# A minibinder against an autophagy-related protein from Paramecium

Target sequence: MFQKKINVMGVANDNEFEFQKKFTLAERQLKYQNVINAVGEQKALVVVEKHKKSNIQSNTQVQQPWKIFAIDKTKNLAEFLHCIKLNAAINKQTSIFLYCNNTLLMLRGMLQLYLDDQTVGQIFDSQKNKEDNILYIKYSDFETFGF

Starting binder: QELSAEEIEEALKKRLAAAGFKALSSSSEEIENGRVSFAIKGKDEDDSIEYLFDVNYEEAEELYKALQ

Predicted structure:
Amino acid sequence: MFQKKINVMGVANDNEFEFQKKFTLAERQLKYQNVINAVGEQKALVVVEKHKKSNIQSNTQVQQPWKIFAIDKTKNLAEFLHCIKLNAAINKQTSIFLYCNNTLLMLRGMLQLYLDDQTVGQIFDSQKNKEDNILYIKYSDFETFGF
Amino acid sequence: QELSAEEIEEALKKRLAAAGFKALSSSSEEIENGRVSFAIKGKDEDDSIEYLFDVNYEEAEELYKALQ
């Protein structure tokens, strides 16, 4: 199983979100509608949670396991990564890595052209949960797949 | 009519308040290439969930002009 082999070499699977455990589908659909009604569809609604195996210490006073962004679809991935660091009180110099559906999104600075070519809107349209219209992302302090 | 960044932030906070978001605050940070990114934090009062609303000043300025 080539896909399973990649996951085993890459990262411990973590695609379980506390946000989805807390809220029903209908509740999440309503949250999406309320956000879009307030700020428009040029924004993507993104739920970000720490990867269960990550050791990143958050300095936020919020006790919720998630951060929720209504973010401009035209932002590239590097700009979004910066927004996550800022709002999770992570030092700008700390490398963090983003995962969607257990697949590593491109790292900031590793392939600069890739980061500048990919937008939040492109990721949102292709990777969002189609039932609630929310994009779910994990972040971590590791880039290696358990080696 | 042109608005300052502060007036744009206040207008956006008023829109979010009208949509039911509470505890609104804003912050800004200069990002690479001299662009400014700012955000408004707001809470869903019913569930105490904090949202971060990313706002680009160019987008906000265009929205304001369209309302004139």

Every structure and every effect on binding described here came from computational prediction, and none was measured.

## The third strand and its surroundings

The first candidate was R15H/D44Q/I49F/Y51M. In the starting binder, R15 hydrogen-bonded to the backbone of target A38, and D44 formed a salt bridge with target K31. On the third strand, I49 packed against the target's F23, K31 and I68, and Y51 against its V35, L45 and I68. Our model estimated that the combination greatly diminished binding. The binder could no longer be placed reliably, so no contacts singled out a cause, and the starting design remained the reference.

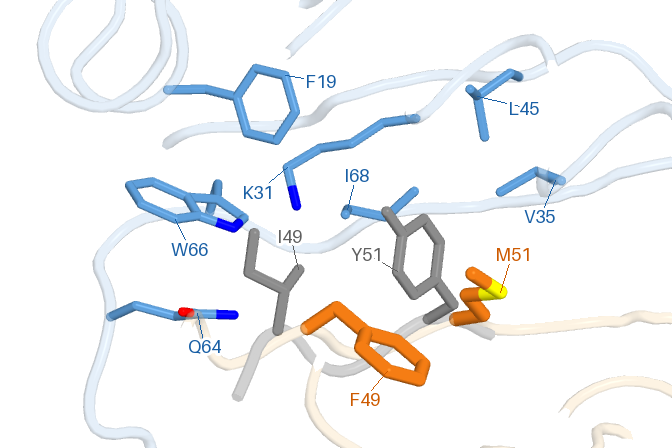
Y51M and I49F near target K31, V35, L45, W66 and I68, with old side chains in gray, new ones in orange and target residues in blue. In every panel, a dashed line is a polar contact in that particular model; some don't hold up in repeat predictions, and the text doesn't count them.

Next came F21V/E29K/S37D/Y51V. Binder F21 lay on target V35, E29 touched target L86 and paired with K92, S37 grazed target C83, and Y51 sat as before. The predicted effect was unfavorable. V21 and K29 made no lasting contacts, D37 only brushed target K75, and V51 only brushed target I68 and A70. The binder shifted, its D47 trading target K31 for K22. Shrinking both aromatic residues plausibly cost hydrophobic packing, though the other substitutions may have contributed.

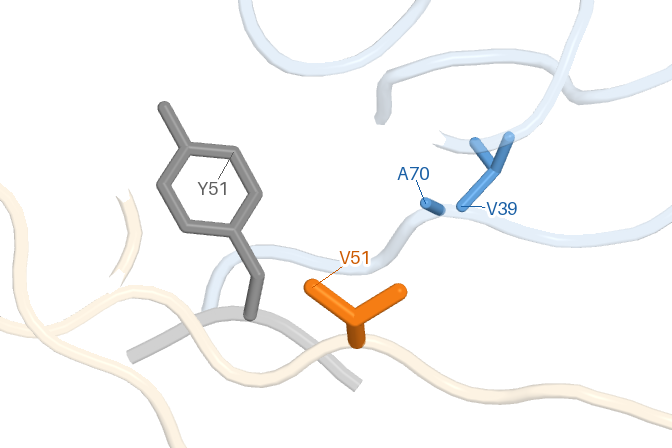
Y51V near target V39 and A70, with the old binder superimposed on the new pose.

V55F changed a third-strand valine that scarcely reached target K43. With it introduced, the predicted affinity rose. The ring packed against target V39 and K43, although binder E29 lost touch with target L86. The larger side chain probably covered nonpolar surface that valine could not reach, including the lysine's hydrocarbon stem. This candidate became the reference.

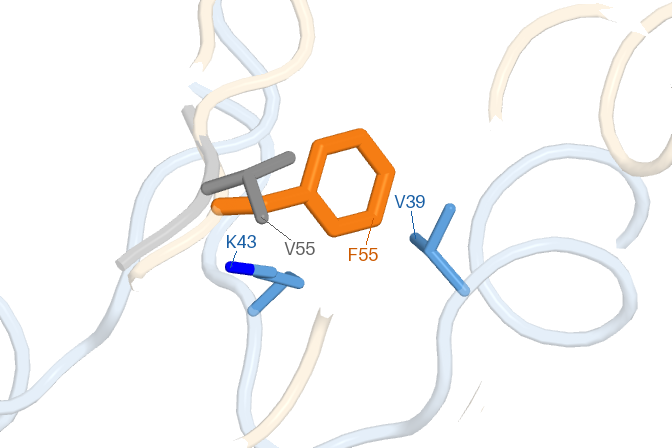
V55F beside target V39 and K43.

## The middle of the third strand

In the reference, binder E29 hydrogen-bonded to target H82, D44 paired with target K31, and F53 packed on target V39 and A70. E59, on the second helix, bonded to target Q42 and K43 while lying near the like-charged D72. Checked in silico, E29K/D44E/F53R/E59M looked like a large downgrade. No dependable pose emerged. A charged arginine on a nonpolar patch was a reasonable suspect, but its effect could not be separated from the rest.

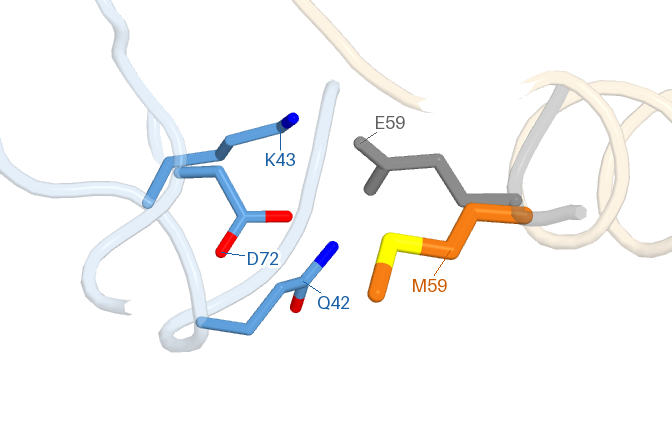
E59M near target Q42, K43 and D72, with the variant superimposed on the earlier design's pose.

E29K/L52A/F53Y/D54E revisited E29 and F53 along with the residues flanking F53. Binder L52 paired its backbone with target I68 and A70 and packed on F69 and N87. D54 made backbone hydrogen bonds to target K43 and A70, packed on I71 and formed a salt bridge with K75. This variant was predicted to bind far worse. The backbone pairing survived and Y53 kept the old ring's contacts, but K29 lost target H82, A52 lost N87, and E54 touched C83 instead of I71. These modest changes did not readily explain so large a drop.

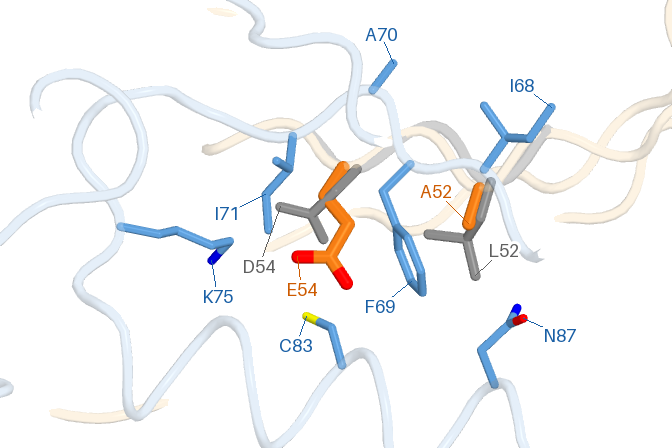
D54E and L52A among target F69, A70, I71, K75, C83 and N87.

F53Q altered only the binder ring resting on target V39 and A70. Adding it was expected to make binding much weaker. Glutamine touched target V39 and K43 but no longer A70. Nearby packing rearranged too: binder Y51 left target L45 and I68 for V39 and A70, and I49 lost target F23. The phenyl ring apparently supplied a nonpolar anchor that a flexible amide could not replace.

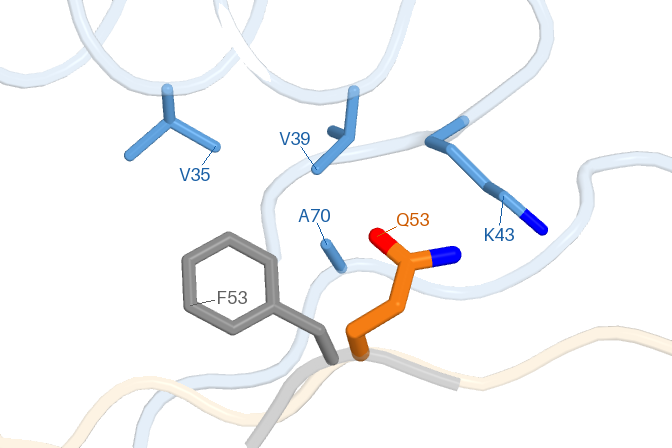
F53Q among target V35, V39, K43 and A70.

The next candidate was F21M/D46G/Y51W/D54E. Binder F21 lightly touched target N34, V35 and A38, and loop residue D46 paired with target K31. Y51 still lay on target V35, L45 and I68, and D54 still paired with target K75. The model estimated that these substitutions sharply diminished binding, and it found no trustworthy pose. Tryptophan may have been too bulky, or glycine may have loosened the loop, but neither was tested alone.

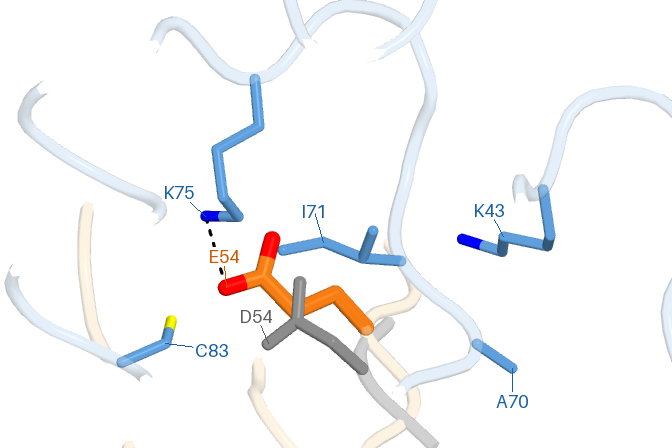
D54E near target K43, A70, I71, K75 and C83.

## The ends of the strand and the periphery

I49Q changed a residue near the start of the binder's third strand, where isoleucine packed against target F19, F23, W66 and I68. The computed effect was favorable. Glutamine kept the contacts with target F23 and I68 and added a hydrogen bond to W66. Elsewhere, binder F21 settled onto target N34 and A38, while D44 lost its salt bridge to target K31. Glutamine probably suited this spot because its stem could pack while its amide found a polar partner. I49Q was carried into the reference.

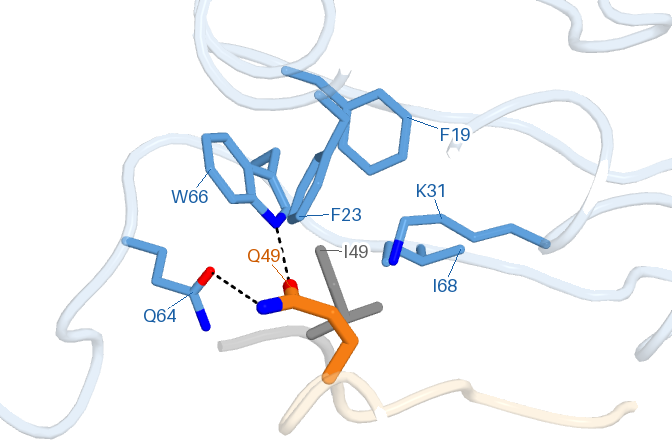
I49Q among target F19, F23, Q64, W66 and I68.

D54I replaced an aspartate that paired with target K75 but also sat near the negative target D72. With isoleucine introduced, the predicted affinity held about steady. I54 packed on target I71 and C83 and added a backbone hydrogen bond with D72, and binder L52 picked up target K67. Better packing and relief of the repulsion may have offset the lost salt bridge. The reference stayed unchanged.

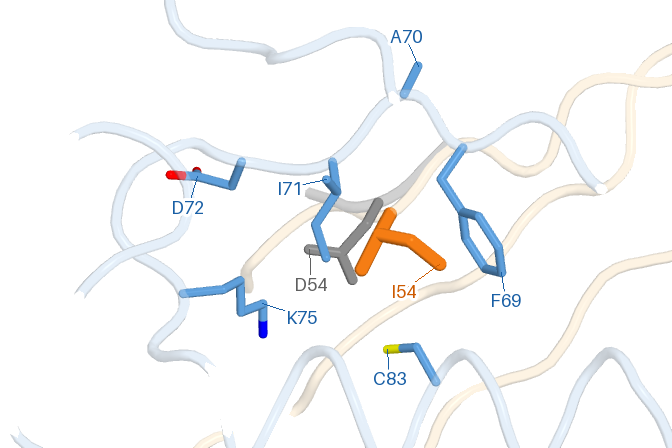
D54I beside target A70, I71, D72, K75 and C83.

D54E lengthened the same aspartate, the partner of target K75, while keeping its charge. In silico, this looked like a wash. Glutamate preserved the salt bridge, the backbone bonds and the packing on target I71, and it avoided the close approach to D72. The position seemed tolerant, which suggested that D54E alone had not caused the earlier losses.

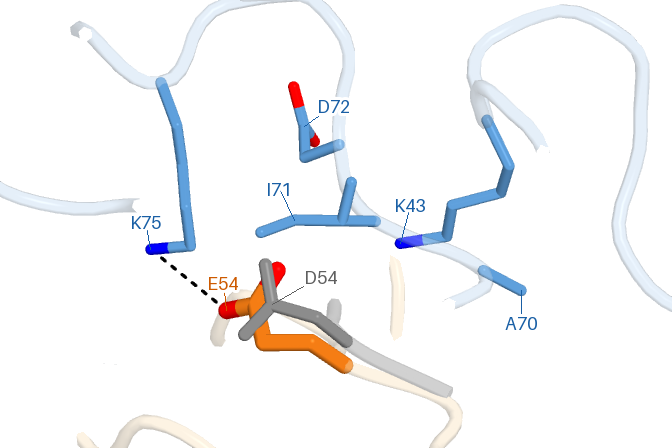
D54E beside target K43, A70, I71, D72 and K75.

E32G removed the side chain from a binder loop residue with no persistent target contact. The variant was predicted to bind no differently. Glycine made no lasting contact either, as would be expected for a position outside the interface.

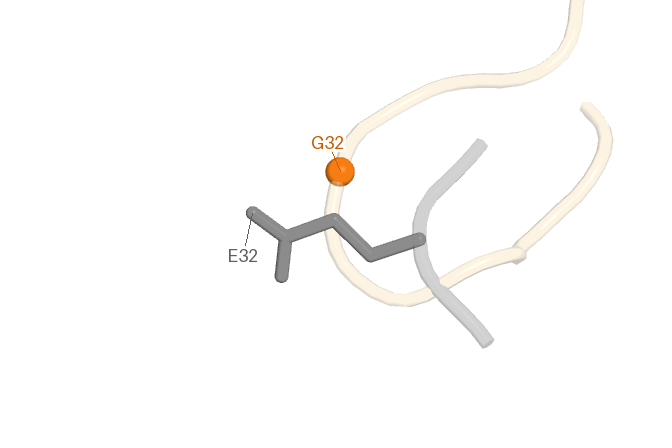
E32G, with no target residue close enough to be drawn.

L52V shortened the binder leucine that packed on target F69 and N87 and paired its backbone with I68 and A70. The substitution was expected to leave binding much the same. Valine kept all of these contacts, so a smaller branched side chain, well suited to a strand, was apparently sufficient.

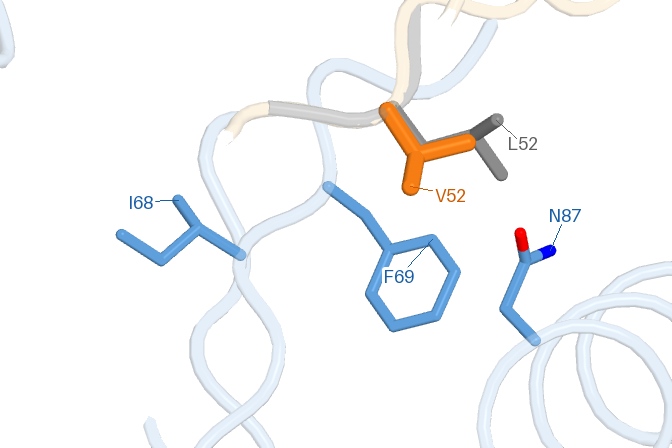
L52V against target I68, F69 and N87.

A19E put a charge on the binder's first helix, where alanine rested on target A38. The model estimated essentially no change in binding. E19 still packed on target A38, presumably with its carboxylate in solvent, while binder E32 came close to the like-charged target E79. The substitution was not kept.

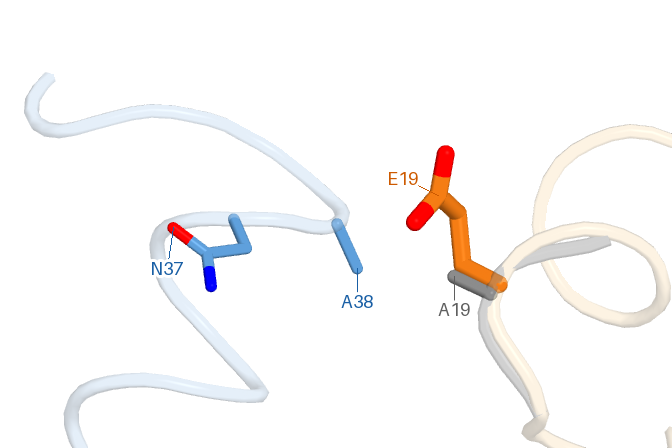
A19E near target N37 and A38.

## The side facing target D72 and the strand pairing

E29Y/I31D/D54I/N56A involved the binder's first and third strands. E29 only grazed target H82, I31 had no stable contact, D54 lay between target K75 and D72, and N56 hydrogen-bonded to target D72. The predicted effect was favorable. Y29 hydrogen-bonded to target E79, although D31 brought a like charge near that same residue. I54 packed on target I71, K75 and C83 and paired its backbone with A70 and D72, while A56 rested on D72. Because D54I alone had been neutral, the gain probably required at least one of the other substitutions, but none was isolated. All four entered the reference.

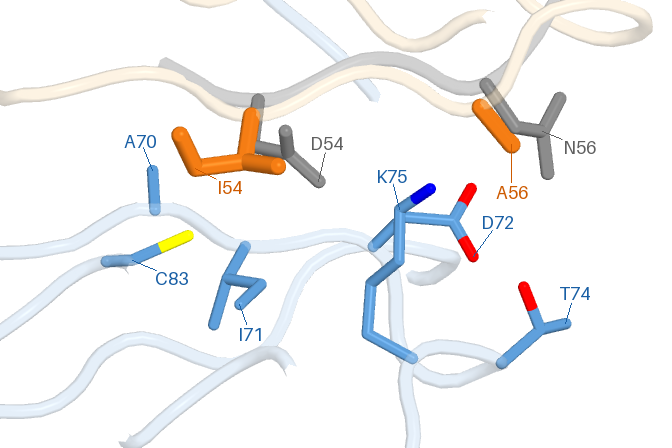
D54I and N56A near target A70, I71, D72, T74, K75 and C83.

L52V/F53R/A56S/E59D followed. Binder L52 lay on target F69 and N87, F53 on target V39 and A70, and A56 on target D72, while E59 paired with target K43. With these substitutions introduced, the predicted affinity fell steeply, and no convincing pose remained. F53R was the likeliest cause, since L52V had been tolerated and F53Q had already pointed to a need for nonpolar packing there.

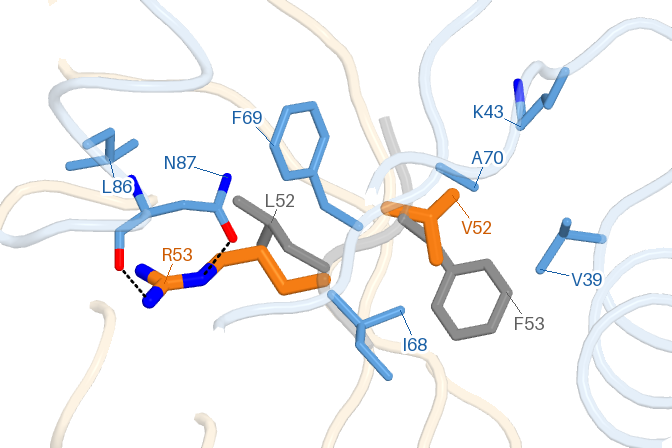
L52V and F53R near target V39, K43, I68, F69, A70 and N87.

L52F enlarged the binder leucine lying on target F69 and N87. Computationally, it came out about even. The ring retained the packing and backbone bonds and also reached target K67. With valine, leucine and phenylalanine all accepted, this site seemed open enough to accommodate a range of hydrophobic shapes.

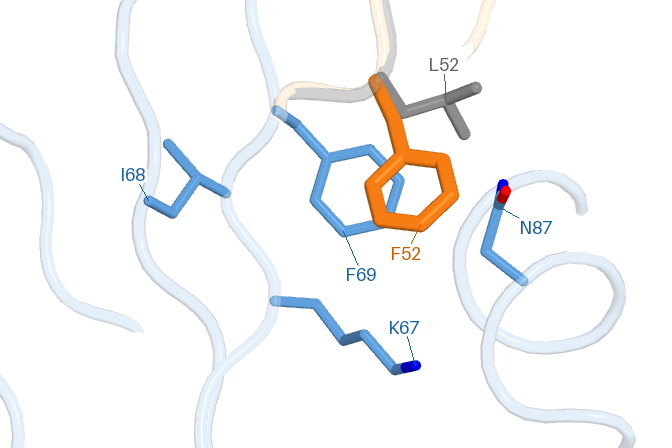
L52F against target K67, I68, F69 and N87.

## The helical face and target K43

A19N returned to the binder alanine resting on target A38. This variant was predicted to bind about as well as the reference. Like glutamate before it, asparagine kept the contact and gained no partner, consistent with an exposed position at the rim.

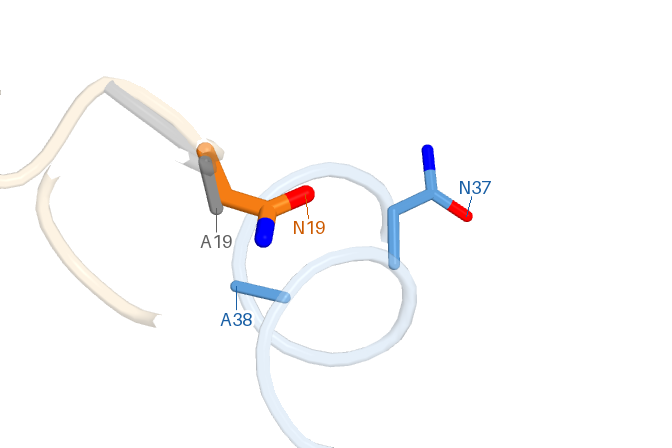
A19N near target N37 and A38.

F21Y added a hydroxyl to the first-strand ring that packed on target N34, V35 and A38. It was expected to make little difference to binding. Tyrosine retained only the contact with target A38, which suggested that close packing on N34 and V35 was not essential.

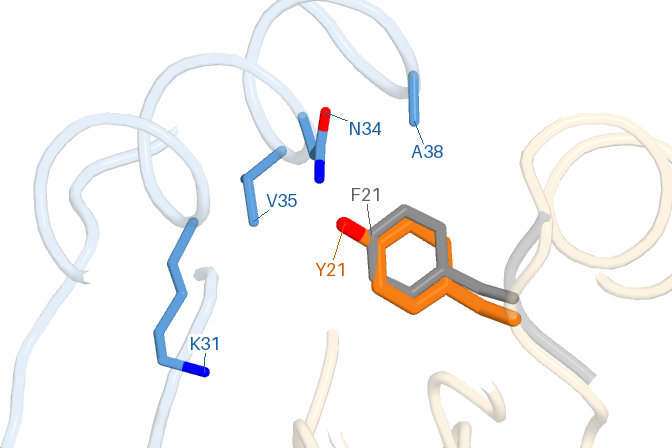
F21Y near target K31, N34, V35 and A38.

E59D shortened the binder glutamate that paired with target K43 and lay near D72. The model estimated no real change in binding. Aspartate kept both the attraction and the repulsion, so side-chain length seemed to matter little. The result also made E59D an unlikely sole cause of the loss seen with L52V/F53R/A56S/E59D.

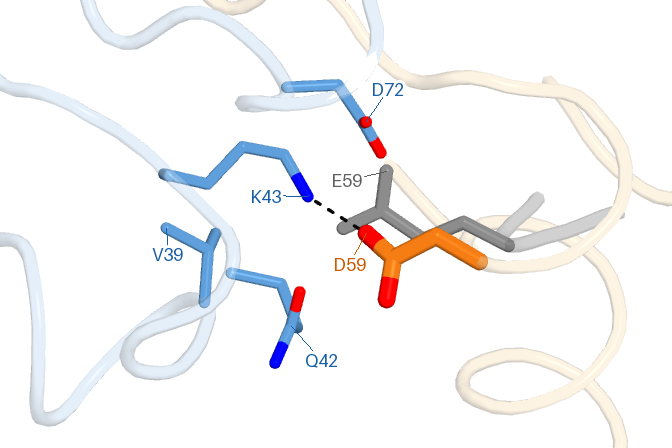
E59D near target V39, Q42, K43 and D72.

## What the target favors

The best design carried E29Y/I31D/I49Q/D54I/V55F/N56A and was predicted to bind far better than the starting binder, with a confidently modelled interface.

Final binder: QELSAEEIEEALKKRLAAAGFKALSSSSYEDENGRVSFAIKGKDEDDSQEYLFIFAYEEAEELYKALQ

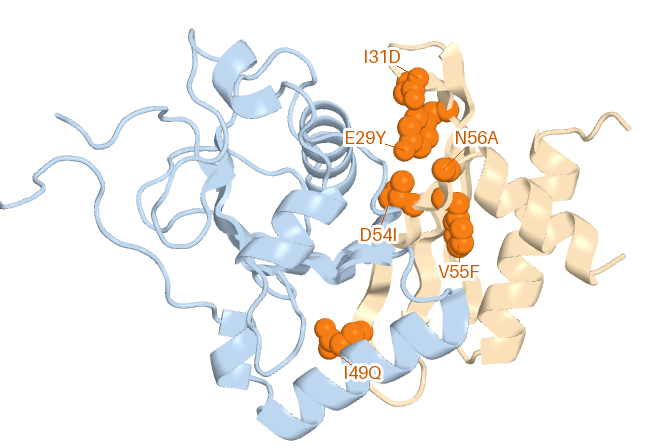
The whole final complex, with the target in pale blue, the binder in pale orange and the side chains that differ from the start as orange spheres.

The predictions favored a binder whose third strand paired its backbone, through positions 52 and 54, with target I68, A70 and D72. Along that strand they favored phenylalanine at 53 over target V39 and A70, phenylalanine at 55 over target V39 and K43, and glutamine at 49, packing on target F23 and I68 and hydrogen-bonding to Q64 and W66. Tyrosine at binder position 51, against target V35, L45 and I68, appeared worth keeping, although it was only ever replaced in combination.

The model was more permissive elsewhere. Binder position 52 accepted valine, leucine or phenylalanine, 54 an acid or isoleucine, 21 phenylalanine or tyrosine, and 59 either acid opposite target K43. Positions 19 and 32 tolerated the changes tried. Y29, D31, I54 and A56 were favored only as a group.

The clearest thing to avoid, by these predictions, was a polar or charged replacement for binder F53. Every candidate that changed Y51 or placed lysine at 29 also fared worse, though always with other substitutions present.